# Fitting a nanobody to a bacterial antibiotic biosynthesis monooxygenase

This site on a bacterial antibiotic biosynthesis monooxygenase poses a mixed chemical problem. Arginines and glutamates lie beside phenylalanines and prolines on a surface of helix and loop, so a binder must accommodate charge and nonpolar surface together. All structures and binding effects described here were computed, not measured.

Target sequence: MIKEIAQVEILPGQSADFLAAVNLAVAQVLATATGFVAFEVYKSVERENVFMFEIQWETLADHTIGFRESELFPKWRAIIGPYFASPPQVEHWGRAQPAAGAE

Starting nanobody: QVQLVETGGGLVQAGGSLRLSCAASGRHSSFITRAWFRQAPGTEREFVALILRSGKTYYADSVKGRFVISRDNDKNMAYLQMNSLKSEDTAIYYCGADHADYGLRGQFEGWYEYWGQGTQVTVSS

Structure prediction before any mutation:
């Protein structure tokens, strides 16, 4: 299990349209990807027009190879990319400690 | 896997012309934005021109009126016609591509996911 954390700044005044586009892109594109587990979007408390995507993948390669090199990635980027004020900052996070009774 | 390959670079006299080509190949290599950047020794990569799939273009001030960007969507090609070349145009020229329309913001190199290896352009006096 790997979490993709993406910080996304959008153009001013477009939050409602952006979130509608995100919901569409998740339902039609991201959620159909092999290894996709879950999606959440959060709004920054401190900064206007800043959001964070939390995306759970079964493996890192499911995102960085499977999704990114598939027909889905162009569709995803084309739907949400026009809202970006700057390139998203993306990192991947794993569990720091093993889950109880697992490796 | 996407590949971008630049061709058409070379040595040219000041005032001359060159035409650069950028071929895109590989799965899912149909892009919304195609762009050219350049880098001279000891400098950062700088924006030259971009063209959207719609045909809309943006140019750096330093090349306006001398350079023309174009694309052929059926052949998956982007082109840069460079006229009235000056010694300061000497650089490695890189093509870039991306799946989204960023408008004028596409002048920032950080948007581009895909890059070619570059082609050298040298303008002699």
């Amino acid at each position: 299990m790997i979490k993709e954390i993406a910080q996304v700044e959008i153009l001013p005044g477009q939050s409602a349209d952006f979130l509608a586009a995100v919901n569409l892109a998740v339902a039609q594109v991201l959620a159909t990807a092999t290894g996709f587990v879950a999606f959440e979007v959060y709004k920054s408390v401190e900064r206007e027009n800043v959001f964070m995507f939390e995306i759970q993948w079964e493996t890192l390669a499911d995102h960085t190879i499977g999704f990114r090199e598939s027909e889905l990635f162009p569709k995803w980027r084309a739907i949400i990319g026009p809202y970006f004020a700057s390139p998203p900052q993306v990192e991947h996070w794993g569990r720091a400690q093993p889950a109880a009774g697992a490796e | 896997q996407v590949q971008l390959v630049e061709t058409g670079g070379g040595l040219v006299q000041a005032g001359g012309s060159l035409r650069l080509s950028c071929a895109a190949s590989g799965r899912h290599s149909s892009f919304i934005t195609r762009a050219w950047f350049r880098q001279a020794p000891g400098t950062e990569r700088e924006f030259v021109a971009l063209i959207l799939r719609s045909g809309k273009t943006y140019y750096a001030d330093s090349v306006k009126g001398r350079f023309v960007i174009s694309r052929d969507n059926d052949k998956n090609m982007a082109y840069l016609q460079m006229n009235s070349l000056k010694s300061e145009d000497t650089a490695i020229y890189y093509c870039g591509a991306d799946h989204a329309d960023y408008g004028l913001r596409g002048q920032f190199e950080g948007w581009y996911e895909y890059w070619g290896q570059g082609t050298q352009v040298t303008v002699s006096s």

Residues are numbered sequentially along each chain, without an antibody numbering scheme. The nanobody initially bound in the model through its CDR3 loop and His28 of CDR1, with Asp98 forming a salt bridge to the target's Arg77. Each variant was made from the current lead and compared with it, and all substitutions were in the binder.

## Glutamate in place of Asp101, tryptophan in place of Tyr114

This CDR3 pair was predicted to diminish binding. Glu101 only grazed the target's Pro82, as aspartate had, while Trp114 lost tyrosine's faint contact with target Phe73. Such small contact changes left the cause unclear.

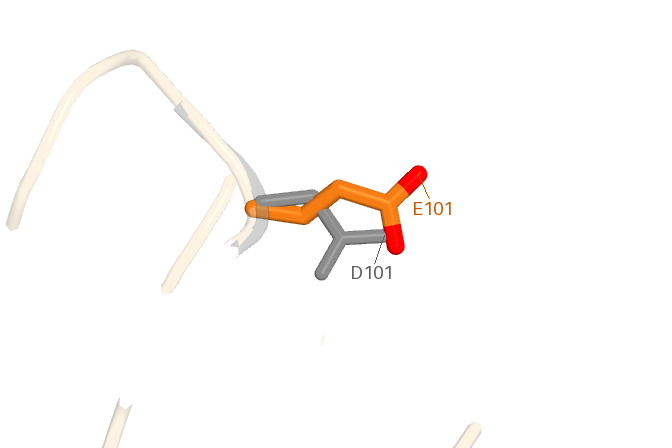
Glutamate in place of Asp101, with the old side chain gray and the new one orange; target residues, blue in these close-ups, are too distant to appear here. Here and below, any dashes link polar atoms that lie close in one sampled model; only those that persist from model to model count as bonds in the text.

## Leucine in place of Tyr114

Predicted binding was much weaker, and the variant had no reliable pose. Tyr114 had only brushed the target's Phe73, so its importance may lie in supporting CDR3, a job that neither replacement may have done as well. The starting design remained the current lead.

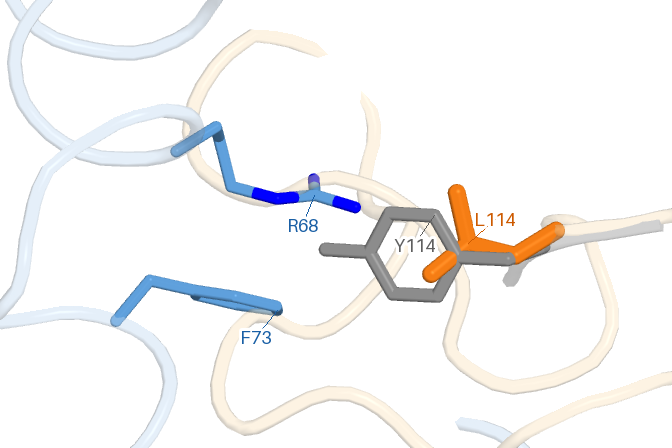
Leucine in place of Tyr114, overlaid on the earlier pose beside target Arg68 and Phe73.

## Phenylalanine in place of both His28 and Trp111

The modelled interaction got stronger, and this variant became the current lead. In CDR1, Phe28 still lay against the target's Ser70 and Glu71 but could not keep histidine's hydrogen bond to the Glu71 backbone. In CDR3, Trp111 had covered target residues Phe84 through Pro87, whereas Phe111 touched only Ser86 and Pro87.

The binder's Glu113 gained packing against target Phe73 and Arg77, while its Phe108 left Pro87. The smaller ring may have let CDR3 settle differently, but neither substitution could be credited alone.

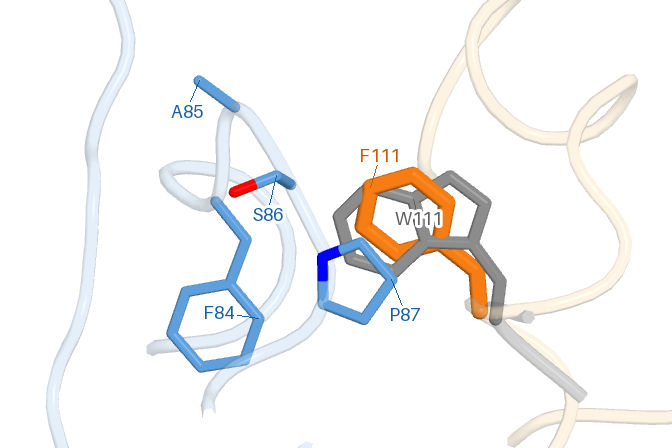
Phenylalanine in place of Trp111, beside target Phe84, Ala85, Ser86 and Pro87.

## Methionine in place of Asp101, valine in place of Arg105

These CDR3 substitutions were predicted to destabilize the complex severely, leaving no dependable pose. Arg105 had rested on the target's Leu11 and Ala85 and hydrogen-bonded to the backbone of Pro82 and Phe84. Valine lacks both that reach and the side-chain donors, a plausible cause, although losing Asp101 may also have mattered.

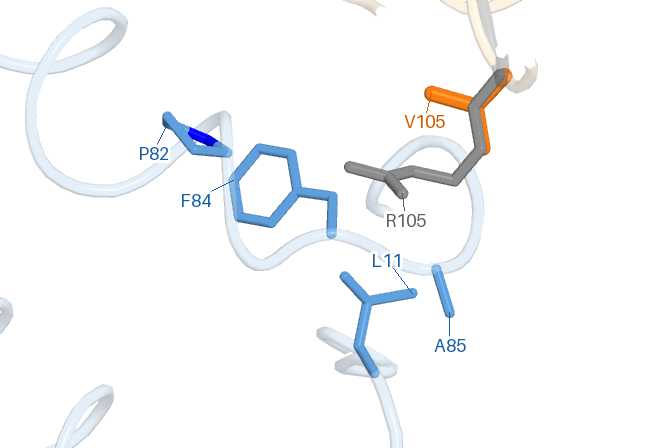
Valine in place of Arg105, overlaid on the earlier pose near target Leu11, Pro82, Phe84 and Ala85.

## Glycine in place of Ser30, tyrosine in place of His99

Together these were predicted to boost binding, and both were carried forward. Position 30 in CDR1 made no lasting target contact before or after. Tyr99 in CDR3 met the same target residues as histidine: Phe73, Pro74 and Arg77. Its larger ring may have covered them better, though glycine's backbone freedom could also have contributed. The gain came despite some lost contacts, including the hydrogen bond from binder Tyr102 to Arg77.

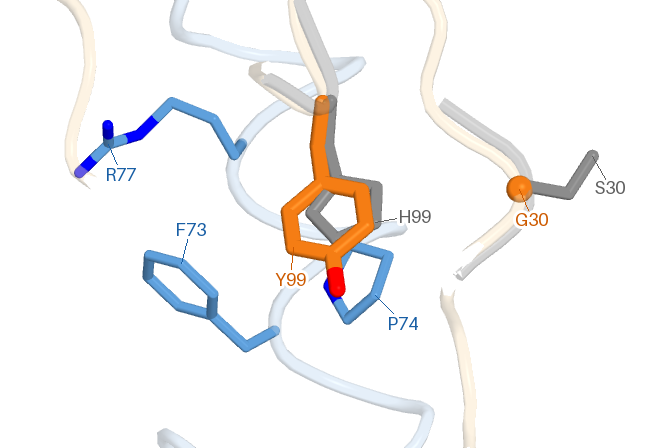
Tyrosine in place of His99 and glycine in place of Ser30, with target Phe73, Pro74 and Arg77.

## Tryptophan in place of Tyr102

This CDR3 substitution was expected to hurt considerably. Tryptophan sat on the target's Gly81 and Phe84 just as tyrosine had, but the binder's Phe111 lost its hold on Phe84, which it touched in the current lead. The bulkier ring may have crowded its neighbor, and new packing by binder Arg105 and Glu113 did not compensate.

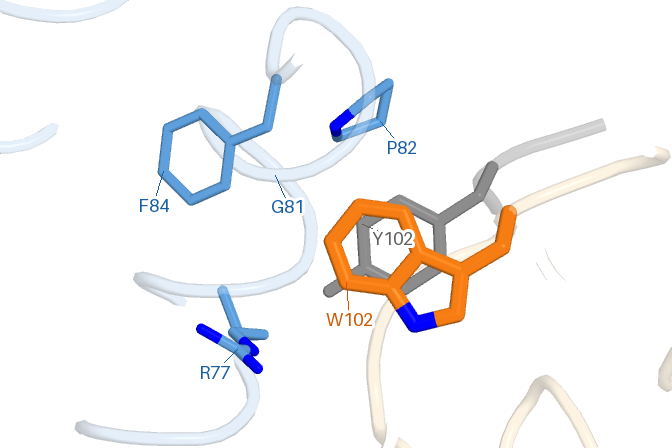
Tryptophan in place of Tyr102, near target Arg77, Gly81, Pro82 and Phe84.

## Histidine in place of Phe28, aspartate in place of Tyr99

Predicted binding was essentially unchanged, so the current lead stood. His28 traded packing on target residues Glu69 through Glu71 for a backbone hydrogen bond to Glu71. Asp99 kept the target's Pro74 and Arg77 but lost Phe73, and binder Tyr102 regained its hydrogen bond to Arg77. Polar gains may have offset the lost packing.

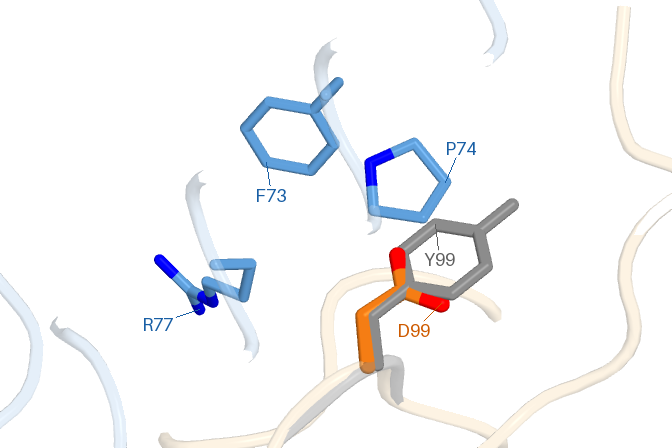
Aspartate in place of Tyr99, beside target Phe73, Pro74 and Arg77.

## Asparagine in place of Phe28

On its own, this substitution was predicted to stabilize the complex, giving a new lead. Where phenylalanine had simply leaned on the target's Glu69, Ser70 and Glu71, asparagine hydrogen-bonded to the backbone of Glu69 and Ser70 and touched Pro74. The binder's Gln1 also reached Glu69. A small amide probably suited this exposed backbone better than a ring unable to donate hydrogen bonds.

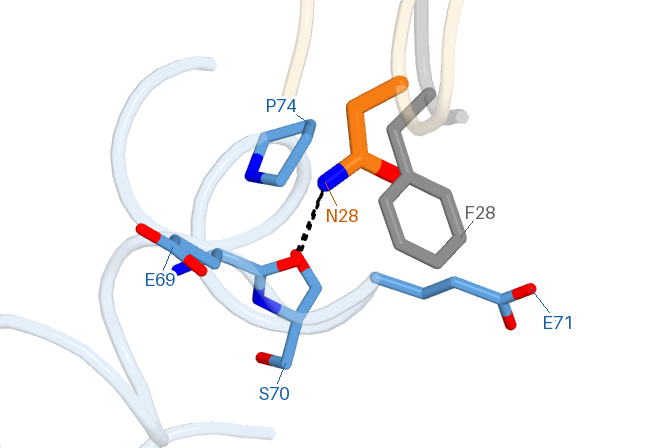
Asparagine in place of Phe28, with target Glu69, Ser70, Glu71 and Pro74.

## Leucine in place of Phe111, aspartate in place of Glu113

The modelled interaction got far weaker with this CDR3 pair. Leu111 retained the target's Phe84 and Ser86 but lost Pro87, and the shorter Asp113 paired with target Arg77 instead of Arg68. Binder Tyr102 also came away from Gly81 and Phe84. Despite a new hydrogen bond from binder Arg27 to the Glu69 backbone, the loop appeared to fit less well.

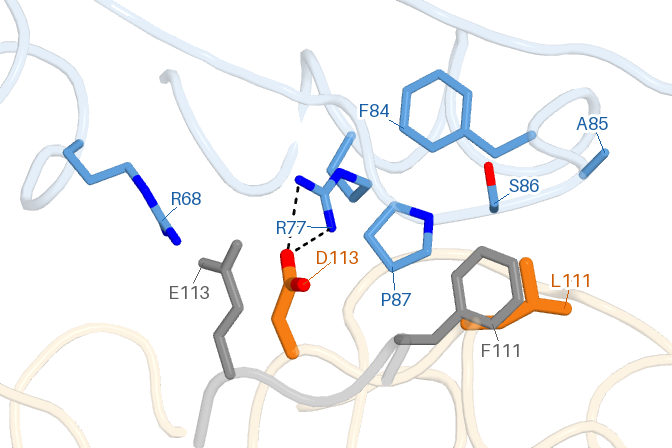
Leucine in place of Phe111 and aspartate in place of Glu113, with target Arg68, Arg77 and Phe84 through Pro87.

## Alanine in place of Gln107, tyrosine in place of Phe108

These CDR3 substitutions were expected to help, and both joined the current lead. Position 107 had no persistent target contact in either form, and Tyr108 lay on the target's Pro87 as phenylalanine had. The binder's Gln1 lost its contact with Glu69. The contacts did not explain the gain.

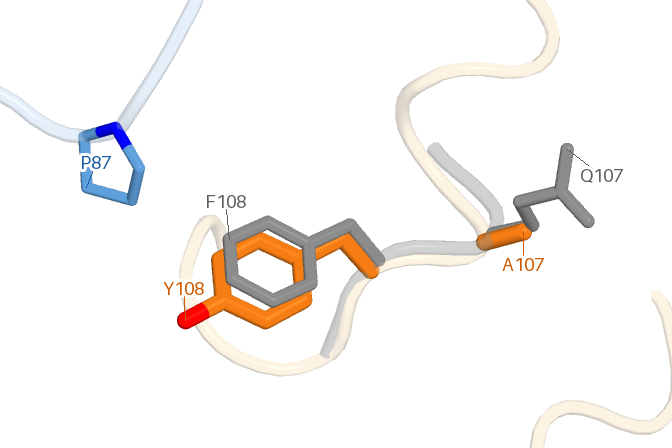
Tyrosine in place of Phe108 and alanine in place of Gln107, with target Pro87.

## Leucine in place of Ile32, isoleucine in place of Asp101

Here predicted binding was markedly weaker. Ile32 in CDR1 and Asp101 in CDR3 lost their marginal contacts with target Ala78 and Pro82, respectively, and binder Tyr102 slipped off Phe84. A change in loop shape seemed likelier to be responsible than the loss of two faint contacts.

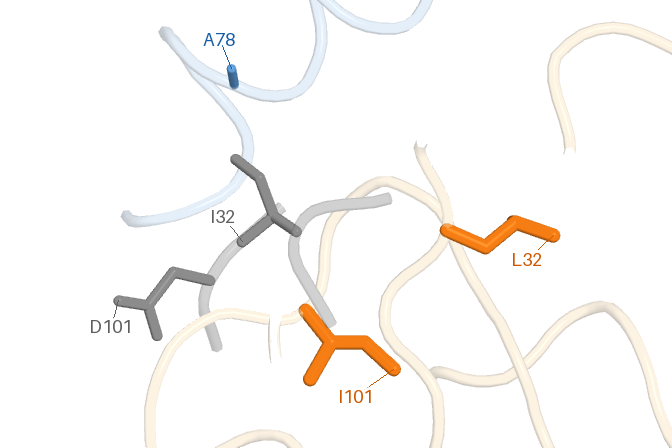
Isoleucine in place of Asp101 and leucine in place of Ile32, with target Ala78.

## Leucine in place of both Ala100 and Glu113

This variant was predicted to diminish binding sharply and yielded no trustworthy pose. Ala100 in CDR3 had nestled against the target's Arg77 and Gly81, where leucine may not fit. Leu113 could not replace glutamate's salt bridge to target Arg68. Either change could have been responsible.

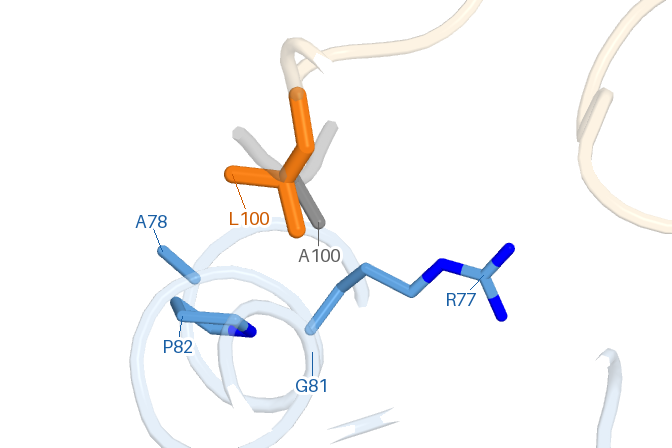
Leucine in place of Ala100, near target Arg77, Ala78, Gly81 and Pro82.

## Aspartate in place of Ala100, valine in place of Asp101

A large destabilization was predicted, with no convincing pose. Aspartate might have complemented the target's Arg77, but it also put bulk and charge where a methyl group had met Gly81. Meanwhile, Val101 removed an aspartate that may have shaped CDR3, so the two effects could not be separated.

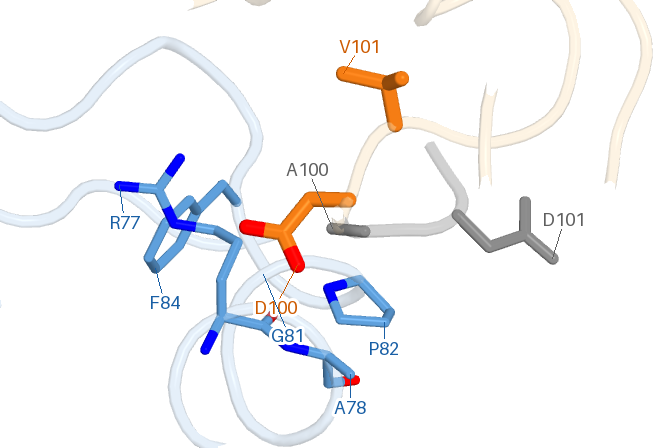
Aspartate in place of Ala100 and valine in place of Asp101, overlaid on the earlier pose near target Arg77, Ala78, Gly81, Pro82 and Phe84.

## Tyrosine in place of Arg27, leucine in place of Phe111

The pair was expected to hurt substantially. Tyr27 in CDR1 stayed peripheral, like arginine, but Leu111 held only Ser86 of the target's Phe84, Ser86 and Pro87. Binder Asn28 lost its hydrogen bond to Glu69 and Tyr102 left Phe84, although Glu113 gained a salt bridge to Arg77. Both Leu111 variants lost Pro87, suggesting that a flat ring spans this patch better.

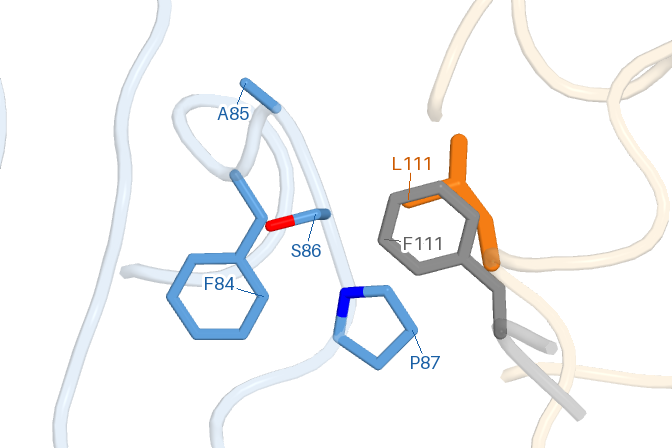
Leucine in place of Phe111, beside target Phe84, Ala85, Ser86 and Pro87.

## Isoleucine in place of Tyr99, methionine in place of Glu113

The modelled interaction became much weaker, and no pose could be assigned with confidence. Branched isoleucine replaced the ring covering target Phe73, Pro74 and Arg77, while methionine removed the charge that paired with Arg68. Since aspartate had been tolerated at 99, albeit alongside another substitution, the lost salt bridge was a reasonable suspect.

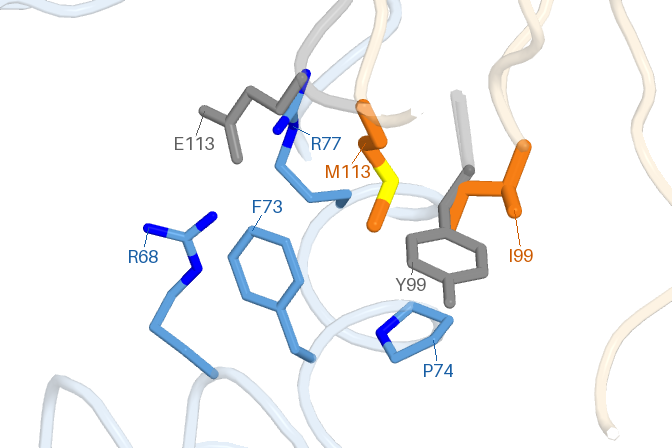
Isoleucine in place of Tyr99 and methionine in place of Glu113, overlaid on the earlier pose with target Arg68, Phe73, Pro74 and Arg77.

## Phenylalanine in place of Tyr102

Predicted binding held about level, and tyrosine was retained. Phenylalanine kept the contacts with target Gly81 and Phe84, while binder Phe111 gained a backbone hydrogen bond to Arg77. Alongside the tryptophan result, this suggested that ring size mattered more than the hydroxyl.

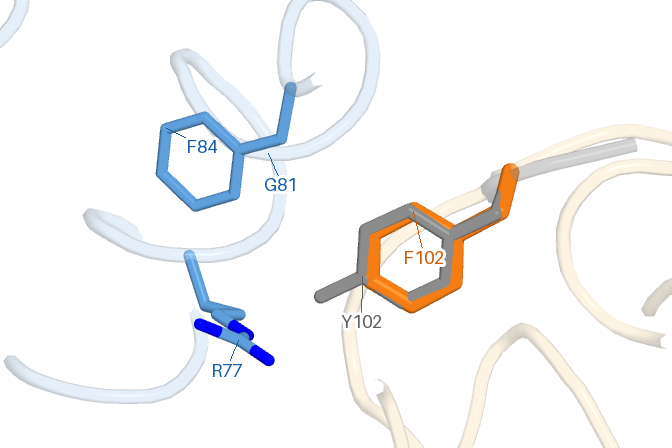
Phenylalanine in place of Tyr102, near target Arg77, Gly81 and Phe84.

## The resulting design and what the target wants

The best design carried Asn28, Gly30, Tyr99, Ala107, Tyr108 and Phe111. Its predicted binding was far stronger than the starting nanobody's, and its interface was modelled with confidence.

Final sequence: QVQLVETGGGLVQAGGSLRLSCAASGRNSGFITRAWFRQAPGTEREFVALILRSGKTYYADSVKGRFVISRDNDKNMAYLQMNSLKSEDTAIYYCGADYADYGLRGAYEGFYEYWGQGTQVTVSS

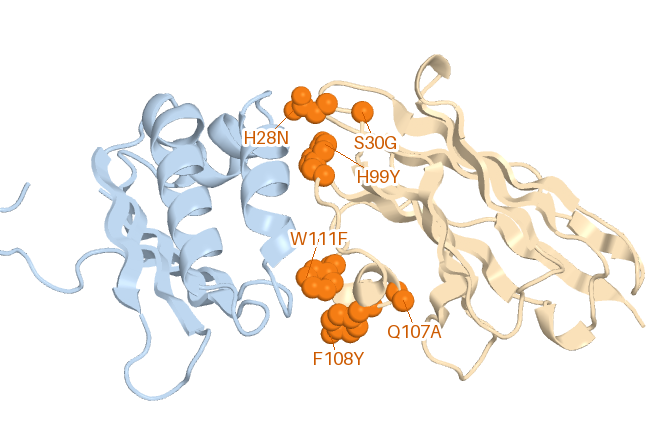
The final complex, with the target pale blue, the binder pale orange and side chains that differ from the start as orange spheres.

The predictions favored polar anchors around closely fitted rings. The binder's Asp98 and Glu113 supplied acids for the target's Arg77 and Arg68. A small amide at 28 and a long arginine at 105 offered hydrogen bonds to exposed target backbone. Among the rings, Tyr99 covered Phe73, Pro74 and Arg77, tyrosine or phenylalanine at 102 met Gly81 and Phe84, and Tyr108 and Phe111 shared Pro87. Little alanine appeared to suit position 100, against Gly81.

The clearest things to avoid, from single substitutions, were tryptophan at 102 and leucine at 114. Paired substitutions also argued against enlarging Ala100, putting leucine at 111, or replacing Arg105 or Glu113. Every variant that changed Asp101 or Tyr114 had weaker predicted binding, so even residues at the fringe of this interface deserve caution.